A nanobody against a putative pterin-4-alpha-carbinolamine dehydratase, one mutation at a time

Our target was a putative pterin-4-alpha-carbinolamine dehydratase from the Terrabacteria group; enzymes of this family help recycle the pterin cofactor used by some hydroxylases. No experiment stands behind what follows: the structures and the effects on binding were all computed.

Target sequence: MSDLSREQCVKPQKGMPPLSGNEVDNLLPLAEGWLVIDSEEVPKLQKTFRFKRYKDALDFVVAVGWAADEQDHHPKITIEYGKVTVEWWTHVINGLHRNDFIMAAKTDEIYRSREDTKPRIS

The site combined three kinds of surface. A helix contributed target residues Gly21, Val24, Asp25 and Leu28. Neighboring strands supplied a greasy stretch, target Leu35, Val36 and Ile37, running into the acidic Asp38, with Glu41 in a loop nearby. Further strand residues included target Gln46, Lys47 and Lys83.

The binder was a 120-residue nanobody, numbered here straight along its chain.

Starting binder sequence: QVQLQESGGGLVQAGGSLRLSCAASGSNFSKKTLGWYRQAPGKQRELVAAITRHEYTNYANSVKGRFTISRDNAANTVYLQMNSLKPEDTAVYYCNVLSNNPLDPSPDYWGQGTQVTVSS

Here is the predicted structure of the unmutated complex.
């Protein structure tokens, strides 16, 4: 289990470097299914979440938004019929920070808590 | 017109290694995320590895620790070093320029691919 979902975001210091490739490689296993993308020349964490009903996608977006406000660290969220794409990055350093992995883990926890209303097949 | 050409595939015994190359022409991809995909018979194409312009990497869980993606921007080329190959790695391997969500279908470009066959 990842401890990241229980961590609190911290205010990044100006001028600190983004996480290195090695540091990201160590953190990515804790954020399964998240990819490092390059968007507008900035590295970001991205994951797409699937939904059958648009209302469930809306509820998910709202829950992620509340978590973002609680941590004072905010994502880009794109909602479409059947899916929500969430991107985390740290603007003040133009790249990736541990906060982004913390929020990715919290996003996963939010999704899992809603997915648990479905029957599991094993 | 962008063209991608994969090479380096072949027949290899389990435990062996291969190095795939993908050369791009018609556009400079130094500012793009590049990736390797594979498709085994009867299965859907899946992402194997991706490398961003800043050289951050993503790997499928099934290949992590065994495969290494790298890029040479001067040569406009992406590589996949495949070590400790297993029969389940048998597939046609394709490179591509990744969209913002490389796990969704419809990457921008596909080449002919290169066959990798791993015998037990």
């Amino acid at each position: 289990m990842s401890d990241l979902s229980r961590e609190q975001c911290v205010k990044p210091q100006k001028g600190m470097p983004p996480l290195s490739g090695n540091e990201v490689d160590n953190l990515l296993p804790l954020a399964e299914g998240w990819l490092v993308i390059d968007s507008e020349e900035v590295p970001k964490l991205q994951k797409t979440f699937r939904f059958k009903r648009y209302k469930d996608a809306l509820d998910f977006v709202v829950a992620v938004g509340w978590a973002a406000d609680e941590q004072d660290h905010h994502p880009k969220i794109t909602i479409e019929y059947g899916k929500v794409t969430v991107e985390w990055w740290t603007h003040v350093i133009n790249g990736l920070h541990r906060n982004d992995f913390i929020m990715a883990a919290k996003t996963d926890e939010i999704y899992r808590s809603r997915e648990d209303t479905k029957p599991r097949i094993s | 017109q962008v063209q991608l050409q994969e090479s380096g595939g072949g027949l290899v015994q389990a435990g062996g290694s291969l190095r795939l190359s993908c050369a791009a022409s018609g556009s400079n991809f130094s500012k793009k995320t590049l990736g390797w995909y594979r498709q085994a018979p009867g299965k859907q194409r899946e992402l194997v590895a991706a490398i961003t312009r800043h050289e951050y990497t993503n790997y499928a869980n099934s290949v992590k620790g065994r495969f290494t993606i790298s890029r040479d921007n001067a040569a406009n080329t992406v590589y996949l070093q495949m070590n400790s190959l297993k029969p389940e790695d048998t597939a046609v391997y394709y490179c591509n320029v990744l969209s913002n969500n490389p796990l969704d279908p419809s990457p921008d470009y596909w080449g002919q691919g290169t066959q990798v066959t791993v015998s037990s």

In the starting model, most of the contacts came from the binder's second loop, CDR2. Binder Arg53 formed salt bridges with target Asp38 and Glu41. Binder Tyr56 rested against target Gly21, Val24, Val36 and Pro43, and its side chain hydrogen-bonded to the backbone of Leu19. Binder Thr57 hydrogen-bonded to target Asp25, and Asn58 to the backbone of Val36. From the third loop, CDR3, binder Pro102 and Leu103 both touched target Leu35. Each candidate below was compared with the running best.

The first candidate carried His54→Arg + Tyr56→Val, both in CDR2. The predicted effect was negative, so the start remained the running best. His54 had made only light contact with target Asp38, Glu41 and Pro43, while Tyr56 was a major contact. The model could not place the variant reliably, so its new contacts can't be read. Valine is smaller than tyrosine and has no hydroxyl, which may have cost contact with the helix and Leu19, but the pair doesn't separate the two mutations.

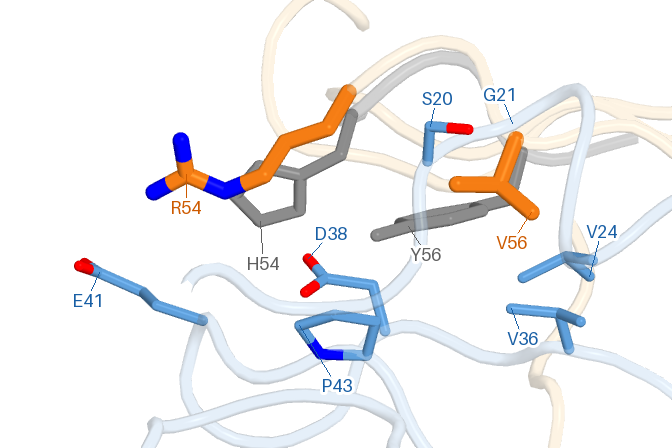
Tyr56→Val and His54→Arg near target Gly21, Val24, Val36, Asp38, Glu41 and Pro43, with the old side chains gray, the new ones orange and the target's residues blue. Each close-up shows one of several predicted models, with close polar atoms joined by dashes; the description keeps to bonds found in a majority of the models.

Next came Asn58→Tyr + Pro102→Thr, one mutation in CDR2 and one in CDR3. Again the predicted effect was negative, and the running best stayed put. Asn58 had covered target Leu35 and Val36 while hydrogen-bonding to the Val36 backbone; Pro102 had also touched Leu35. No trustworthy placement emerged for the variant. Tyrosine's bulk may have been hard to fit where asparagine sat, though threonine could equally have contributed.

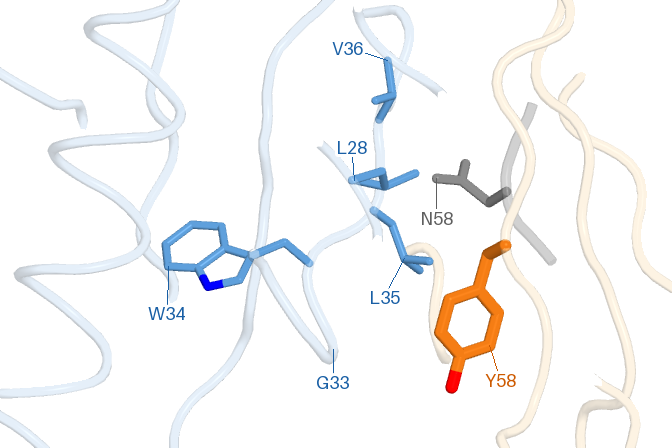
Asn58→Tyr beside target Leu28, Gly33, Trp34, Leu35 and Val36.

The third candidate had a single CDR3 mutation, Leu98→Ile. The predicted effect was negative, and the start was kept. This one is awkward to explain: Leu98 had no lasting contact with the target in that model, and the variant's placement was uncertain. The contacts simply don't account for the result.

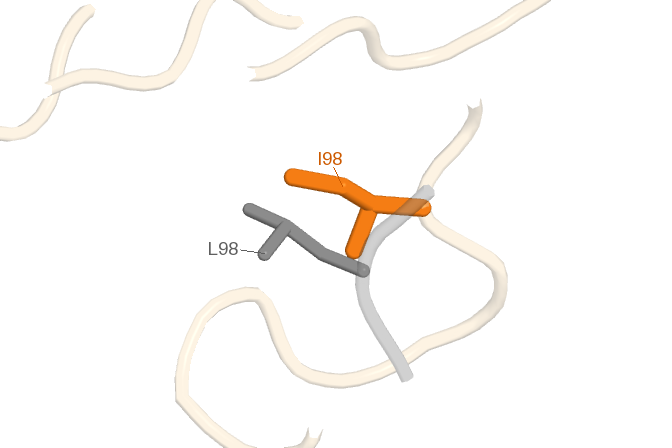
Leu98→Ile, with no target residue close enough to be drawn.

Then His54→Arg returned, this time as His54→Arg + Pro102→Leu. The predicted effect was positive, and this pair became the running best. The Arg54 side chain now hydrogen-bonded to the backbone of target Glu41, where histidine had made only light contact. Leu102, by contrast, lost proline's contact with target Leu35, and binder Thr52 loosened its hold on Val36. A positively charged arginine plausibly suits this acidic edge, but the two mutations were not tested apart.

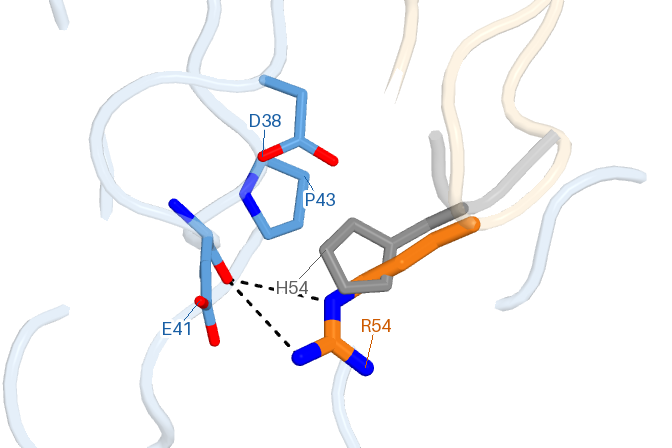
His54→Arg near target Asp38, Glu41 and Pro43.

On that background came Thr52→Arg + Asn101→Leu + Leu103→Tyr. The predicted effect was strongly negative, and the mutations were dropped. Thr52 lay lightly against target Val36, Ile37 and Asp38, Asn101 brushed Gln46, and Leu103 covered Leu35. The replacement contacts could not be modelled with confidence. All three new side chains were larger, so crowding is a reasonable suspicion, with no way to say at which position.

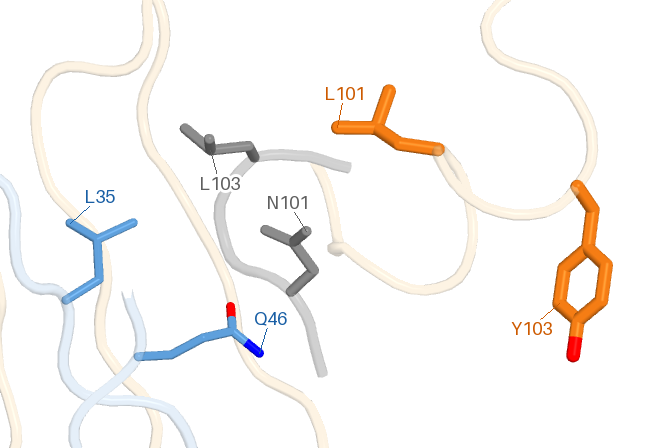
Asn101→Leu and Leu103→Tyr near target Leu35 and Gln46.

The following candidate paired two neighbors in CDR2, Thr57→Asn + Asn58→Gly. The predicted effect was strongly negative, leaving the running best unchanged. Thr57 had hydrogen-bonded to target Asp25, and Asn58 had served both Leu35 and the Val36 backbone. The variant had no dependable placement. Glycine has no side chain with which to replace asparagine's contacts, a likely part of the loss, but asparagine at 57 changed too.

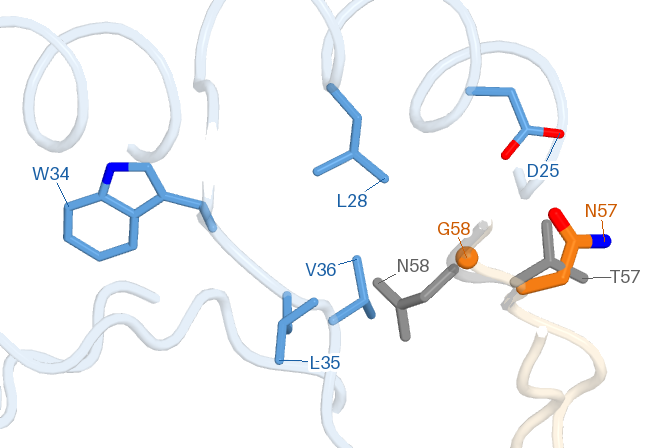
Asn58→Gly and Thr57→Asn near target Asp25, Leu28, Trp34, Leu35 and Val36.

A lone mutation followed, Arg53→Val. The predicted effect was positive, and valine was carried forward. That may surprise you, because Arg53 had held a salt bridge with target Glu41. In the new model the binder shifted. Val53 sat against target Asp38 and hydrogen-bonded to it through its own backbone, binder Lys31 took up a salt bridge with Glu41, and binder Thr33 reached Ile37 and the backbone of Asp38. Some contacts were given up, including Arg54 with Glu41, Thr57 with Asp25 and Leu103 with Leu35. The likely reading is that a small, greasy side chain allowed a closer fit while Lys31 supplied the charge.

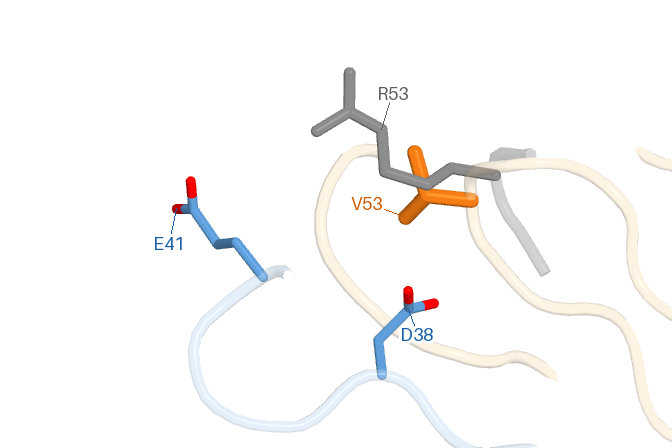
Arg53→Val near target Asp38 and Glu41.

Thr57→Ser + Leu103→Phe was the next pair. The predicted effect was strongly negative, and neither was kept. After the shift, both old residues were only lightly engaged, Thr57 with target Asp25 and Leu28, and Leu103 with Lys83. With such modest contacts to lose, and no reliable view of the new ones, the size of the drop remains unexplained.

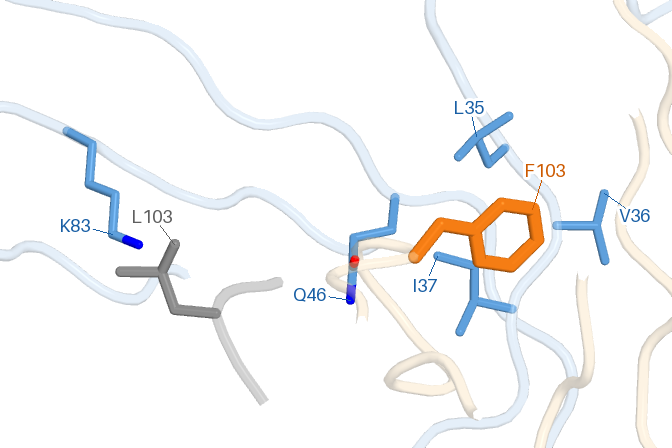
Leu103→Phe near target Leu35, Val36, Ile37, Gln46 and Lys83.

Leu102→Ile, in CDR3, was tried alone. The predicted effect was negative, and Leu102 stayed. Leucine had grazed target Gln46 and Thr48; isoleucine grazed only Gln46. More telling, the binder shifted again. Arg54 regained the Glu41 backbone and Thr57 regained Asp25, but the Lys31 salt bridge with Glu41 and the Thr33 contacts with Ile37 and Asp38 disappeared. Losing that second set may explain the result.

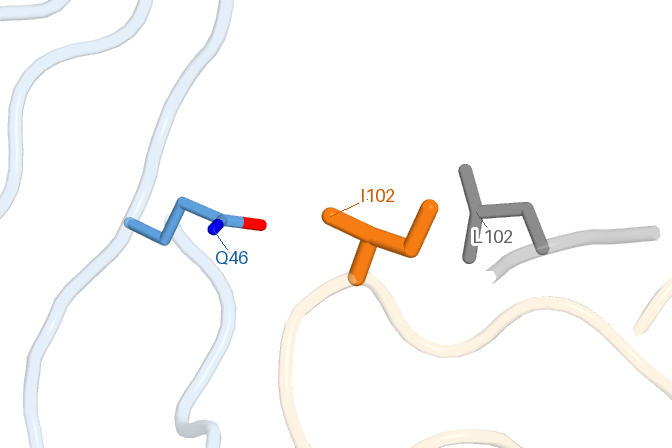
Leu102→Ile near target Gln46.

Three adjacent CDR3 mutations arrived together: Asn101→Val + Leu102→Ala + Leu103→Gln. The predicted effect was positive, and the trio joined the running best. Val101, replacing an asparagine without steady contact, now covered target Leu35, Ile37, Gln46 and Lys47. Ala102 lay against Lys83 and hydrogen-bonded to it through its backbone, while Gln103 made no lasting contact. Valine's greasy side chain is a sensible match for Leu35 and Ile37, though credit can't be divided among the three.

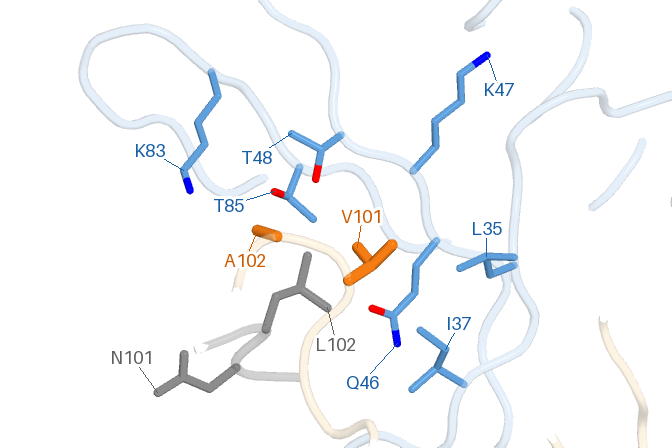
Asn101→Val and Leu102→Ala near target Leu35, Ile37, Gln46, Lys47, Thr48, Lys83 and Thr85.

The next candidate combined Asn58→Tyr + Ala102→Tyr. The predicted effect was strongly negative, and the running best held. Asn58 still covered target Leu35 and hydrogen-bonded to the Val36 backbone, and Ala102 had its contacts with Lys83. The model gave no firm position for either tyrosine. Both are far bulkier than what they replaced, so poor fit is plausible at one site or both.

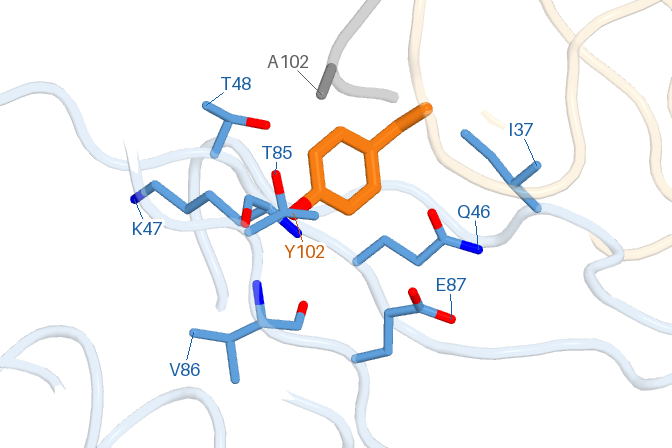
Ala102→Tyr near target Ile37, Gln46, Lys47, Thr48, Thr85, Val86 and Glu87.

Thr33→Phe + Leu98→Ile took us to CDR1 and back to CDR3. The predicted effect was strongly negative, and both were set aside. Thr33 had hydrogen-bonded to the side chain and backbone of target Asp38; Phe33 instead lay against Ile37. Leu98, by now touching Ile37, gave way to an isoleucine without steady contact. Binder Asn100 gained contacts with Asp38, but Lys31 lost its salt bridge with Glu41 and Val101 left Leu35 and Ile37. Phenylalanine's side chain can't form threonine's hydrogen bonds, a probable cost.

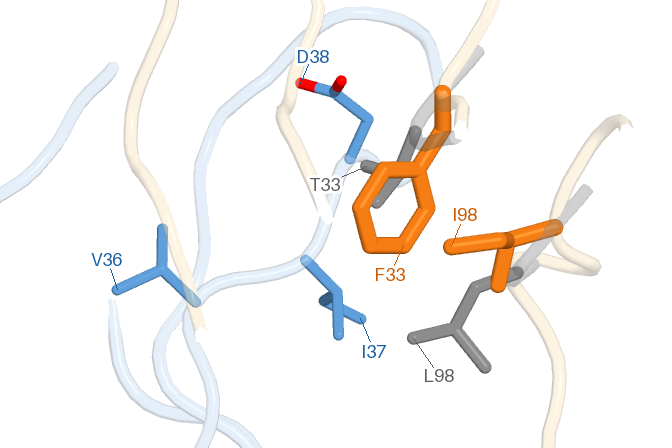
Thr33→Phe and Leu98→Ile near target Val36, Ile37 and Asp38.

A related candidate had Thr33→Ser + Leu98→Ile + Ser99→Asp. The predicted effect was strongly negative, so nothing changed. The residues replaced were Thr33 on target Asp38, Leu98 on Ile37, and Ser99, in slight contact with both. New contacts could not be assigned. Aspartate at 99 would place a negative charge near target Asp38, where repulsion is likely, but three mutations moved at once.

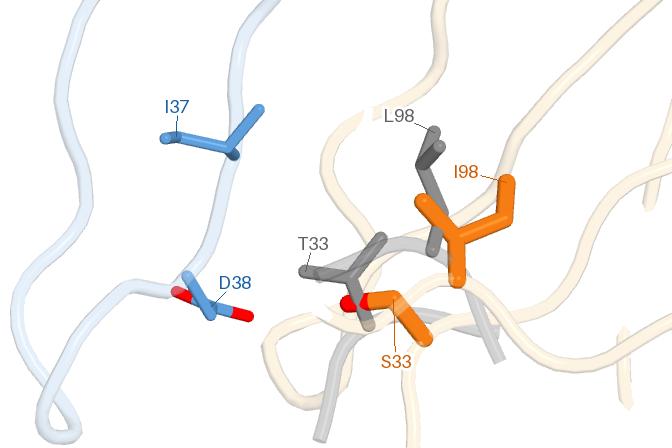
Thr33→Ser and Leu98→Ile near target Ile37 and Asp38.

Acidic side chains also featured in Thr52→Glu + Leu98→Asp. The predicted effect was strongly negative, and the pair was rejected. Thr52 was now well seated on target Val36, Ile37 and Asp38, with Leu98 on Ile37. The variant could not be positioned reliably. Negative charges suit neither the greasy strand nor its acidic neighbor Asp38, which probably counted against the pair.

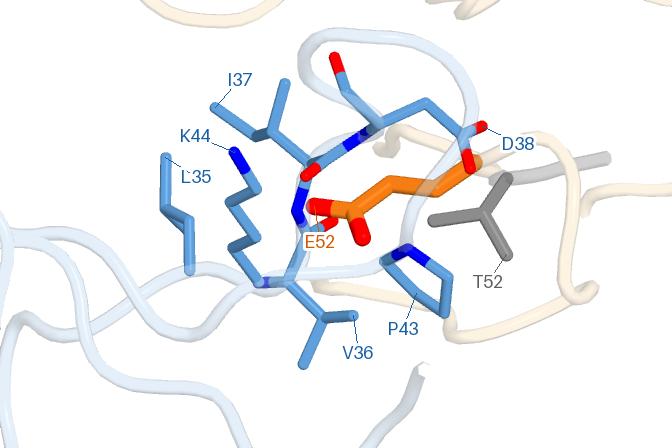
Thr52→Glu near target Leu35, Val36, Ile37, Asp38, Pro43 and Lys44.

Then we had Lys31→Ser + Thr52→Gln + Val101→Leu, one mutation per loop. The predicted effect was strongly negative, and the running best survived. Lys31 had its salt bridge with target Glu41, Thr52 its seat on Val36, Ile37 and Asp38, and Val101 its cover over Leu35, Ile37, Gln46 and Lys47. How the variant would sit was unclear. Uncharged serine can't replace lysine's salt bridge, one likely loss among possibly several.

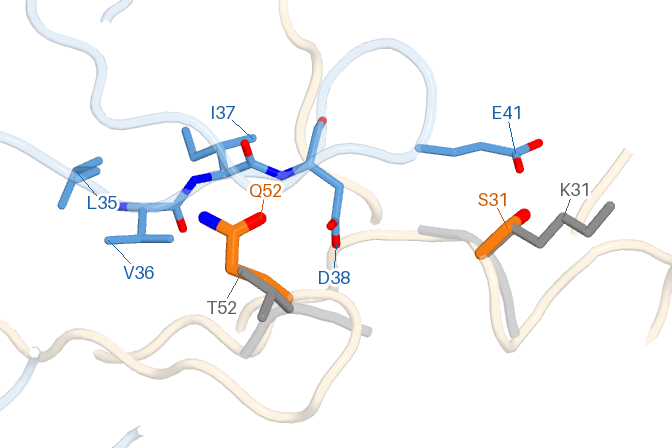
Thr52→Gln and Lys31→Ser near target Leu35, Val36, Ile37, Asp38 and Glu41.

Another triple followed: Arg54→Trp + Ser99→Thr + Ala102→Pro. The predicted effect was strongly negative, and all three were discarded. Arg54 had rested on target Pro43 and hydrogen-bonded to the backbone of Asn94; Trp54 kept only the Pro43 contact. Pro102 lost alanine's contacts with Lys83, Thr99 had no steady partner, and Val101 came away from Leu35, Ile37 and Lys47. The lost polar and greasy contacts fit the drop, without revealing which mutation did most.

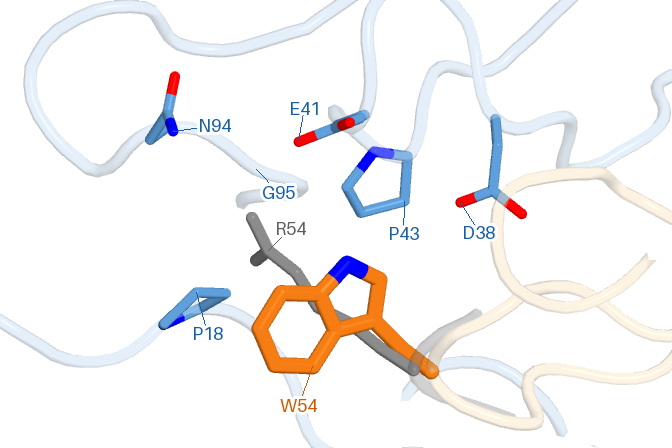
Arg54→Trp near target Pro18, Asp38, Glu41, Pro43, Asn94 and Gly95.

Ser99→Thr was then tested by itself. The predicted effect was neutral, and serine was retained. Both residues made the same slight contact with target Ile37 and Asp38, consistent with swapping one small, hydroxyl-bearing side chain for another.

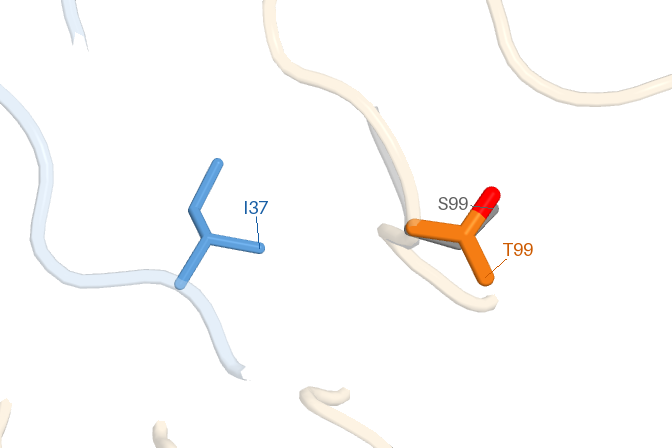
Ser99→Thr near target Ile37.

Finally, Thr52→Lys was tried alone. The predicted effect was strongly negative, and threonine stayed. Lysine's charge might have been expected to please target Asp38, yet the model found no dependable placement. A long, charged side chain probably fits poorly where compact threonine touched Val36, Ile37 and Asp38.

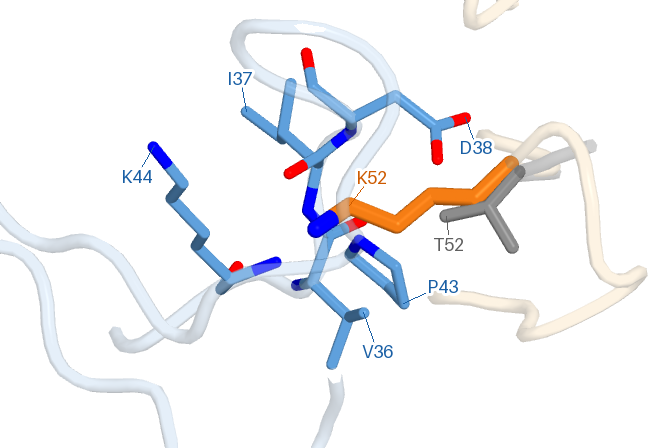
Thr52→Lys near target Val36, Ile37, Asp38, Pro43 and Lys44.

The overall best was therefore the running best after the CDR3 trio. It differed from the start by Arg53→Val, His54→Arg, Asn101→Val, Pro102→Ala and Leu103→Gln, and its predicted gain over the start was large.

Final binder sequence: QVQLQESGGGLVQAGGSLRLSCAASGSNFSKKTLGWYRQAPGKQRELVAAITVREYTNYANSVKGRFTISRDNAANTVYLQMNSLKPEDTAVYYCNVLSNVAQDPSPDYWGQGTQVTVSS

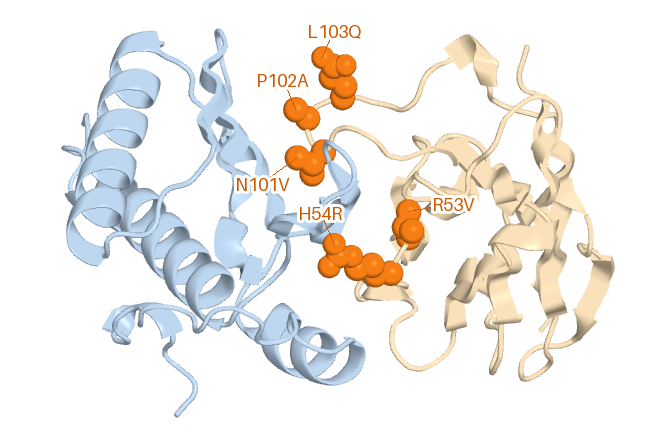
The whole final complex, with the target pale blue, the binder pale orange and the side chains that differ from the start shown as orange spheres.

So what does this target want from a binder? The predictions favor a compact center with polar and charged contacts around it. At binder position 52, keep threonine: lysine alone was strongly unfavorable, and arginine, glutamate and glutamine all appeared in failing combinations. At 53, small, greasy valine was preferred to arginine, the clearest single gain we saw.

Around target Asp38 and Glu41, the favored model used Thr33 for hydrogen bonds and Lys31 for a salt bridge. Replacements at both positions fared badly, but always alongside other mutations. Arginine at 54 came in with a favorable pair, having also sat in an unfavorable one, so its support is good but not isolated. Tyr56 and Asn58 are best left alone: they cover the helix side and the greasy strand while hydrogen-bonding to target backbone, and every candidate that changed them did worse, though never through a lone mutation.

In CDR3, keep Leu98, since isoleucine was unfavorable even alone, and favor valine at 101 with alanine at 102, remembering that these two were accepted together with Gln103. Position 99 tolerated serine or threonine. What to avoid, on these predictions, is bulk or charge at 52 and, more tentatively, acidic side chains facing Asp38 and large aromatics at 58 or 102. The broader lesson is that a salt bridge isn't sacred: losing the one from Arg53 was predicted to help once the rest of the interface could rearrange.